# Substitutions in a minibinder against a rubredoxin-NAD(+) reductase domain

The target is a rubredoxin-NAD(+) reductase domain protein from Janthinobacterium agaricidamnosum.

Target sequence: MTLVDPNPRPLSALAAPALSLGLTAAWRGRSIALQLNTSASGVHRTPSGMLEVTLGNGEKIDADIVLSAVGLRPAIALAQAAGLSTGRGIIVDQFGQTSVPGIYALGDCAEYASAGGSAVLPYVAPLMTAARAIAATLSGTATAIAFKAEAVIVKTPSYTLALSPPLPGVNGRWSDEHDGERTVSRFIDEQGVLRGFGLSQHTPALRQGLLAALHSKVD

Starting binder sequence: SMKLVIILPDESDPGTFVNKTAKFKWKGKTYTVKVFAGSPDPVPSKRDVYLIVVYDEDGKEYEF

Every structure and every verdict on binding here comes from computation, not from experiment.

## The binder's fourth strand and its approach

The first trial makes the binder substitution D48T, which ranks level with the starting design. In the loop leading into the fourth strand, D48 forms a salt bridge with target K155. Threonine gives up that charge pair but rests against both I153 and K155, and binder L51 gains a backbone hydrogen bond with K155. The salt bridge appears replaceable. A tie is not carried forward, so the starting design remains the parent, the design on which the next trial builds.

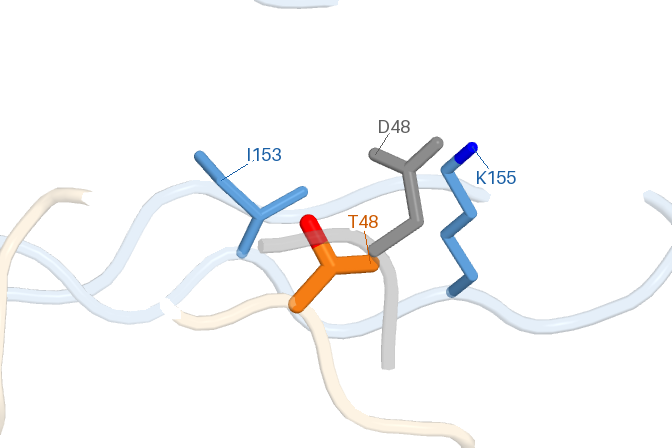
Binder D48T beside target I153 and K155, with the old side chain in gray, the new one in orange and target residues in blue. Throughout, dashed lines are the polar contacts of just the one model drawn; some don't hold up in repeat predictions, and the text doesn't count them.

L51M, within the fourth strand, leaves the ranking unchanged. Leucine lies against target L11 and W27, and methionine reaches the same partners. This hydrophobic patch seems to accept a flexible chain as readily as a branched one. The parent keeps L51.

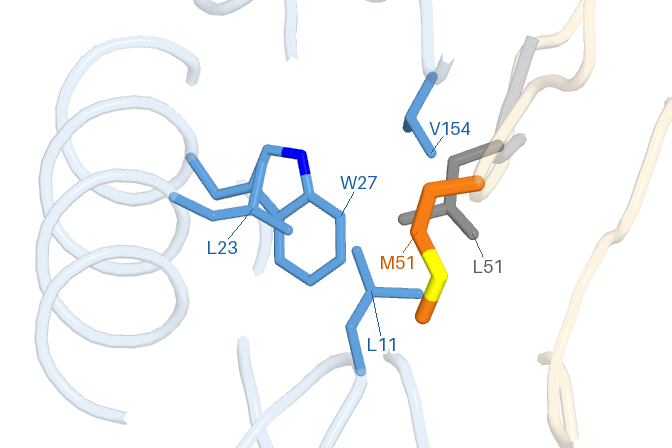
Binder L51M with target L11, L23, W27 and V154.

## Binder positions facing target N7 to L14

The next trial combines E11R, D13N and F64L, and it ranks lower. Binder E11, in the loop after the first strand, hydrogen-bonds to target N7, S12 and A13, whereas arginine only grazes N7 and A13. Asparagine at 13 stays against target R88 but lacks the charge for aspartate's salt bridges to R73 and R88. At the binder's C-terminus, leucine touches target M1 as phenylalanine did.

Making a loop more positive beside target arginines is a plausible cost, though no single substitution can be blamed. All three are discarded.

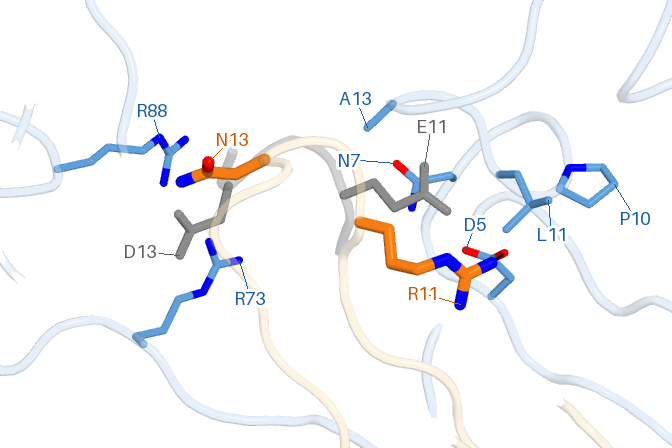
Binder E11R and D13N with target D5, N7, P10, L11, A13, R73 and R88.

With A37L, in the third strand, the design ranks neither higher nor lower. Alanine has no lasting contact with the target, and leucine only brushes target L11 and L14. The added hydrophobic surface probably buries too little to matter, and A37 stays.

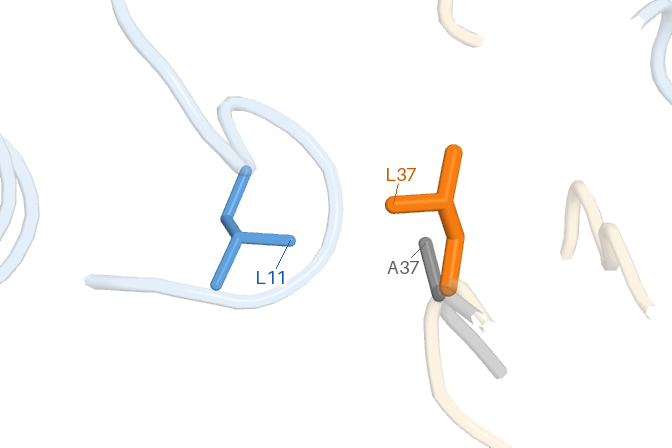
Binder A37L near target L11.

P14Y also ties with the parent. The loop proline sits against target P168, while tyrosine makes only a glancing contact with L72. Binder P9 and E11 lose their backbone hydrogen bonds to target N7, but binder P9 and K20 gain contact with target A69. These changes may offset one another, and the substitution is not kept.

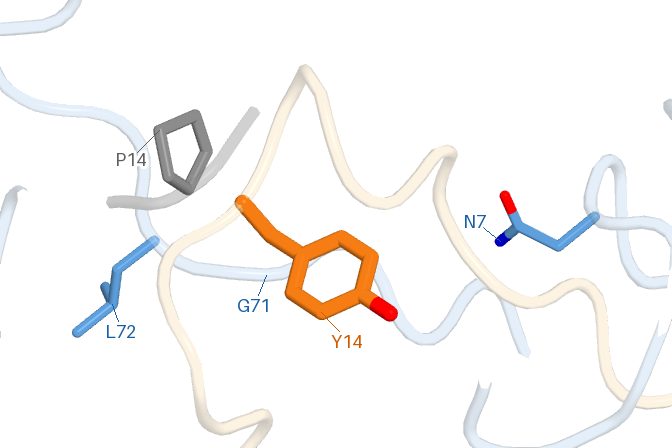
Binder P14Y with target N7, G71 and L72, the old binder laid onto the new pose.

## The strands that pair with the target

L4W, in the first strand, ranks far lower. Binder L4 fits between target M1 and I65 while its backbone pairs with target T2. With tryptophan, the complex can no longer be modelled reliably, so there are no new contacts to read. A likely explanation is that the large, rigid indole does not fit where the strands meet. The parent retains leucine.

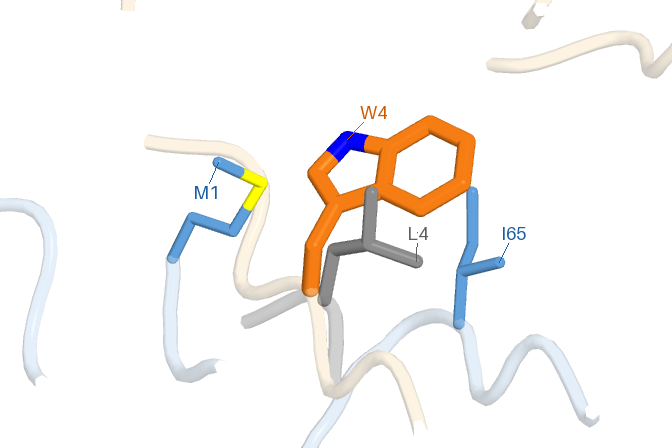
Binder L4W with target M1 and I65.

The ranking holds steady with V49Q, in the fourth strand. Valine makes backbone hydrogen bonds with target I153 and K155, and glutamine keeps only the pairing with I153. Because the position engages the target through its main chain here, the side chain may matter little. V49 remains.

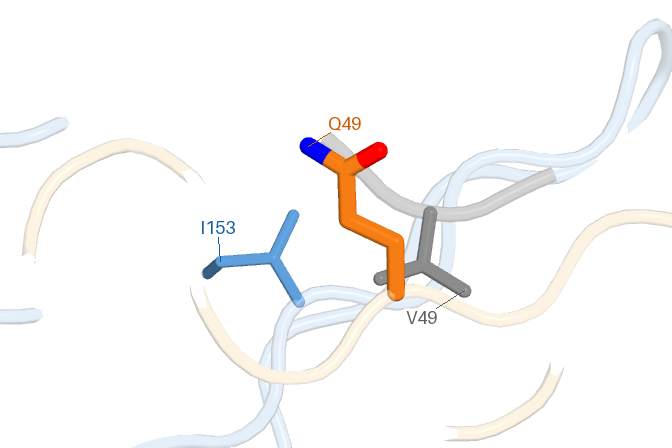
Binder V49Q beside target I153.

I52A, further along the same strand, ranks higher and becomes the new parent. Alanine touches target M1 and L3, just as isoleucine did, and the differences appear elsewhere. Binder V5 exchanges target I61 for target V53, binder F36 reaches target L14, and binder P40 meets target P165. The smaller side chain may let the two proteins settle together more comfortably, although the contacts at 52 alone do not explain the gain.

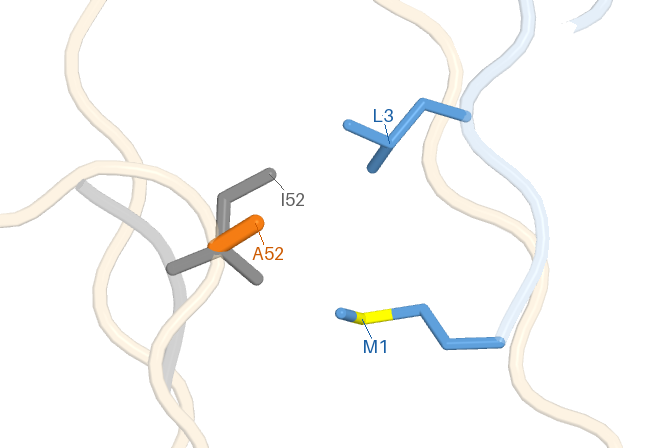
Binder I52A with target M1 and L3.

Together, K3T, P9E and F36M rank lower than this new parent. In the first strand, threonine preserves the backbone pairing of K3 with target D64 and I65 and adds hydrogen bonds to D64, but it loses contact with A63. Glutamate at loop position 9 gains a salt bridge to target R73 and a hydrogen bond to the G71 backbone, while giving up proline's backbone bond to N7. In the third strand, methionine merely skims target L11, where F36 leaned on L14.

The new polar bonds may not repay the lost packing, but the three effects cannot be separated. None is carried forward.

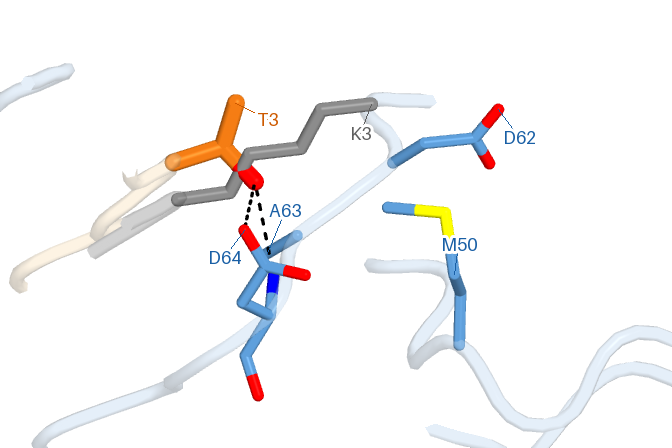
Binder K3T with target M50, D62, A63 and D64.

## The second strand and the binder's loops

K25R makes no appreciable difference to the ranking. At this second-strand position, lysine and arginine both make only marginal contact with target I65. Exchanging one long, positive side chain for another offers the target little that is new, and K25 stays.

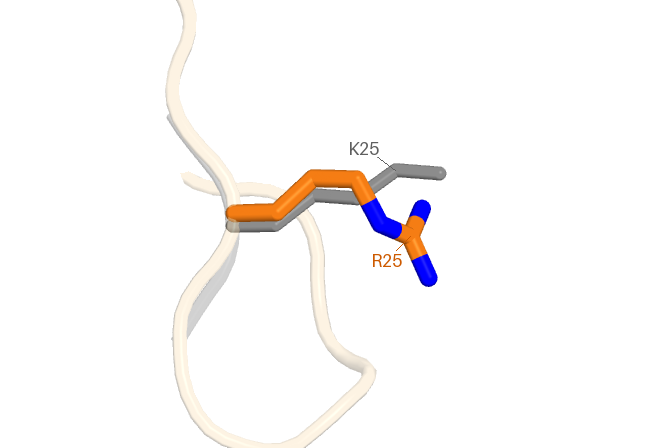
Binder K25R, with no target residue close enough to be drawn.

P44Y ranks about the same as the parent. In the loop between the third and fourth strands, proline is just within reach of target E150, and tyrosine lightly touches Y123 and V152 instead. The ring apparently finds no snug site, and it is not adopted.

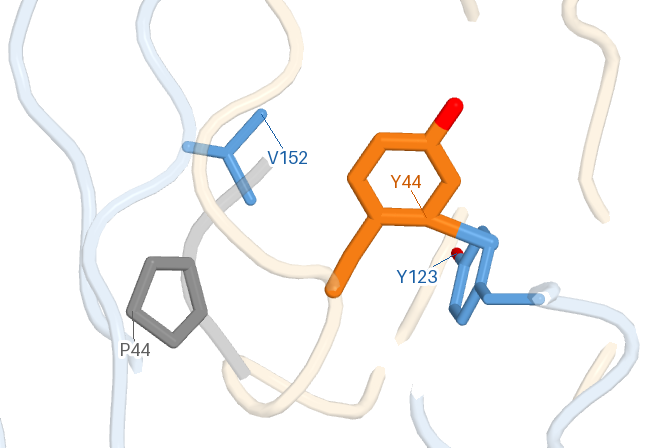
Binder P44Y with target Y123 and V152, the old binder laid onto the new pose.

A trial of L8M, E11D and V43I ends in another tie. Methionine at the end of the first strand keeps leucine's contacts with target L3 and D5 and its backbone pairing with V4, against which it now also rests. The shorter aspartate at 11 still hydrogen-bonds to target N7 and S12 but loses the bonds to the S12 and A13 backbone. Isoleucine at loop position 43 settles against target L14, Y123 and V152, where valine only grazed E150. Extra contacts do not guarantee better predicted binding, and the parent is unchanged.

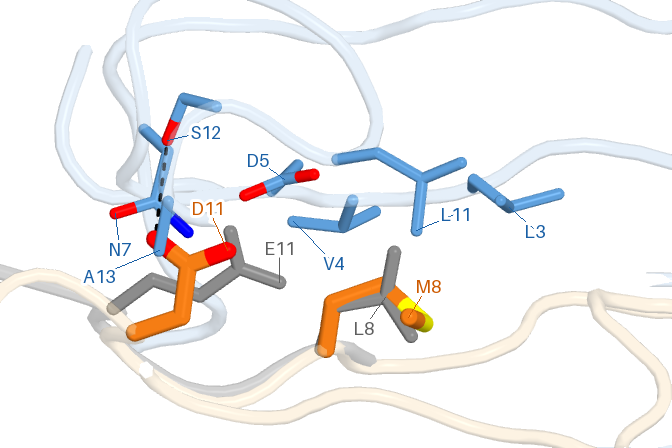
Binder E11D and L8M with target L3, V4, D5, N7, L11, S12 and A13.

## The first strand along target D64 to A69

I7F ranks higher and joins I52A in the parent. Binder I7 pairs through its backbone with target L67 and A69, and its side chain touches A40 and V66. Phenylalanine keeps all of this and extends to target V4, V43, V53 and S68. The ring seems to fill a largely hydrophobic pocket that isoleucine only partly occupies. Since this is the trial's only substitution, the gain can be assigned to it.

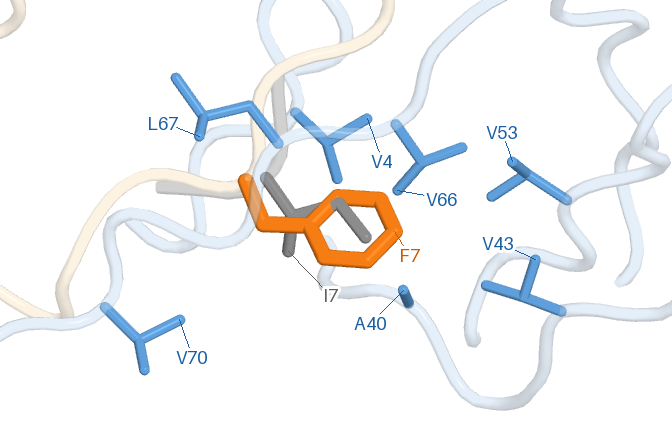
Binder I7F among target V4, A40, V43, V53, V66, L67 and V70.

Combining K3R, I6Y and P42Y sends the design far lower in the ranking. Arginine at 3 forms a salt bridge with target D64 and touches M50, but leaves lysine's contacts with D62 and A63. Tyrosine at 6 keeps isoleucine's backbone pairing with target T2 and V4 and its contacts with L3 and L67, adding A69. Tyrosine at loop position 42 meets target Y123, where proline had no regular partner.

Each change looks reasonable locally, yet the binder shifts on the target and binder P9 loses its hold on target N7 and V70. Added bulk may be displacing the interface, though the responsible substitution is unknown. The set is rejected.

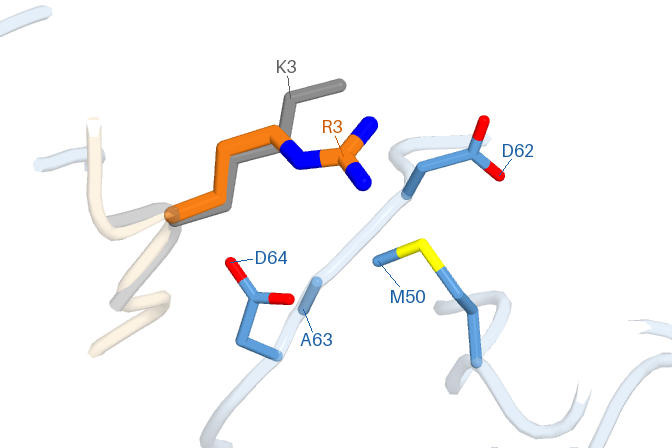
Binder K3R with target M50, D62, A63 and D64.

## Binder residues 40 to 44 and the N-terminal half

The loop substitutions P40A, D41S and P44L together rank higher, and all three enter the parent. Binder P40 lay against target L14 and D41 against Y123, while P44 had no stable contact. The replacements touch the target only lightly: alanine near L14, V120, L121 and Y123, serine along P165 to P168, and leucine near A125, E150 and A151.

Firmer contacts appear elsewhere. Binder E11 regains a hydrogen bond to target S12, binder D13 forms a salt bridge with target R88, and binder V49 meets target V152. Removing two prolines and a charge may let the loop relax and the binder seat better, but the credit belongs to the group.

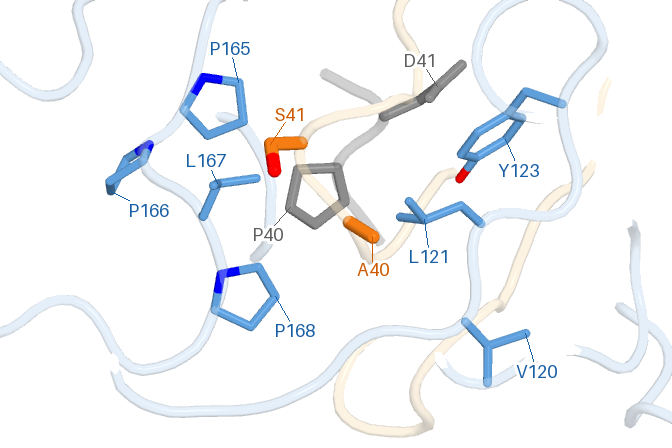
Binder P40A and D41S with target V120, L121, Y123 and P165 to P168.

E11V ranks on a par with the parent. Valine keeps the backbone hydrogen bond to target N7 and rests against N7 and A13, but it cannot make glutamate's side-chain bonds to S12 and A13. Those bonds therefore seem dispensable, which suggests that their loss alone does not explain the earlier drop in the trial containing E11R. E11 is retained.

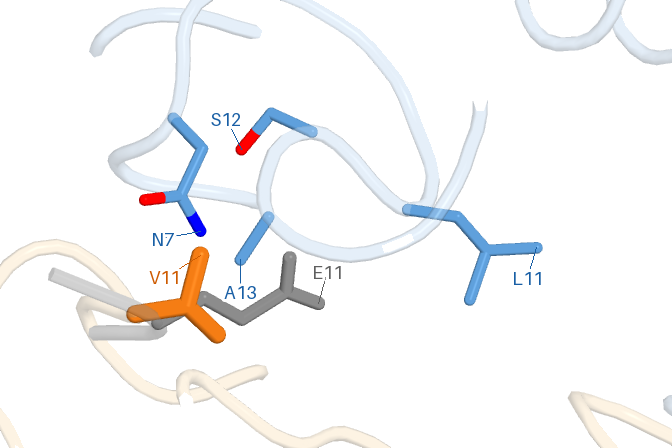
Binder E11V with target N7, L11, S12 and A13.

With L4Q, F7M and K25V, the design ranks far lower and yields no trustworthy model of the complex. Glutamine puts a polar group where binder L4 met target M1 and I65. Methionine removes the ring from the pocket around target V43, V53 and V66, and valine replaces a lysine that hardly reached target I65. The two first-strand substitutions are the likelier causes, but neither is tested alone. The parent stands.

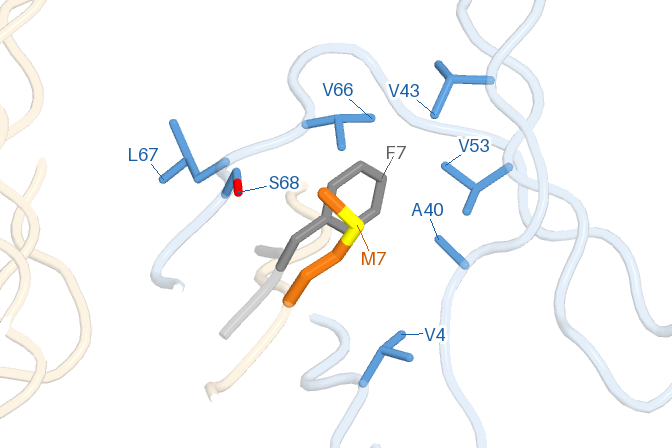
Binder F7M among target V4, A40, V43, V53, V66, L67 and S68.

D10F, in the loop after the first strand, ranks far lower and is dropped. Aspartate sits against target P6, which phenylalanine scarcely reaches. Binder D13 also loses its salt bridge to target R88, and binder A52 loses contact with target W27. Aspartate may help shape the loop while the ring finds nowhere to bury itself, but these modest contact changes do not fully account for so large a fall.

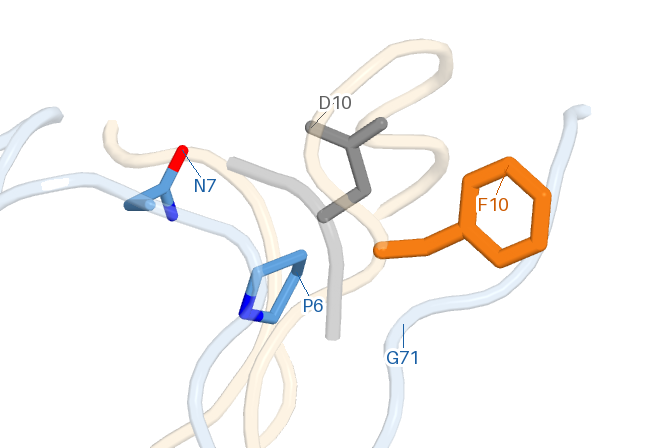
Binder D10F with target P6, N7 and G71.

## What the target wants from a binder

The best design carries I7F, P40A, D41S, P44L and I52A. It ranks far higher than the starting design, and its interface is predicted with confidence.

Final binder sequence: SMKLVIFLPDESDPGTFVNKTAKFKWKGKTYTVKVFAGSASPVLSKRDVYLAVVYDEDGKEYEF

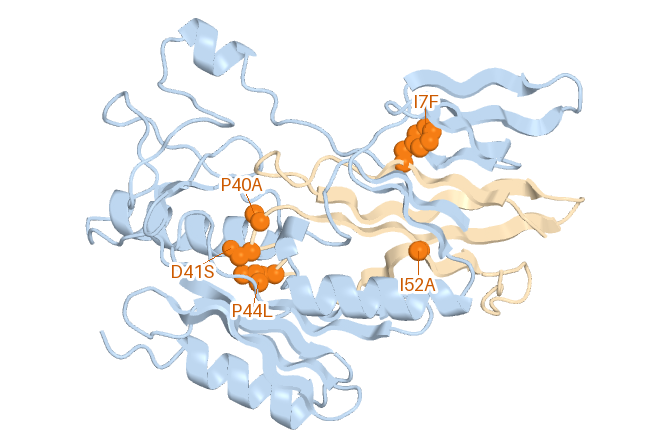
The final complex, with the target in pale blue, the binder in pale orange and the side chains that differ from the start as orange spheres.

The predictions favor a binder built around strand pairing. Binder residues 3 to 8 make backbone hydrogen bonds with target T2 and V4 on one side and with D64, I65, L67 and A69 on the other. Binder V49 and L51 pair with target I153 and K155.

Along these strands, the models prefer hydrophobic side chains sized to their sites. Position 7 does better with phenylalanine, which fills the pocket around target V43, V53 and V66, and position 52 with a small alanine beside target M1 and L3. Leucine suits position 4, between target M1 and I65, while either leucine or methionine serves at 51, against target L11 and W27.

In the loops, the predictions favor A40, S41 and L44 as a set, and they support keeping D10. An acidic residue at 13 complements target R73 and R88, though its contribution is never isolated. Positions 11 and 48 tolerate losing their charge.

The clearest things to avoid are tryptophan at 4 and phenylalanine at 10. Combinations that alter several first-strand residues at once also rank far lower. Larger side chains that only brush the target, as at 14 and 37, bring no predicted gain, and a new salt bridge is no assurance of one.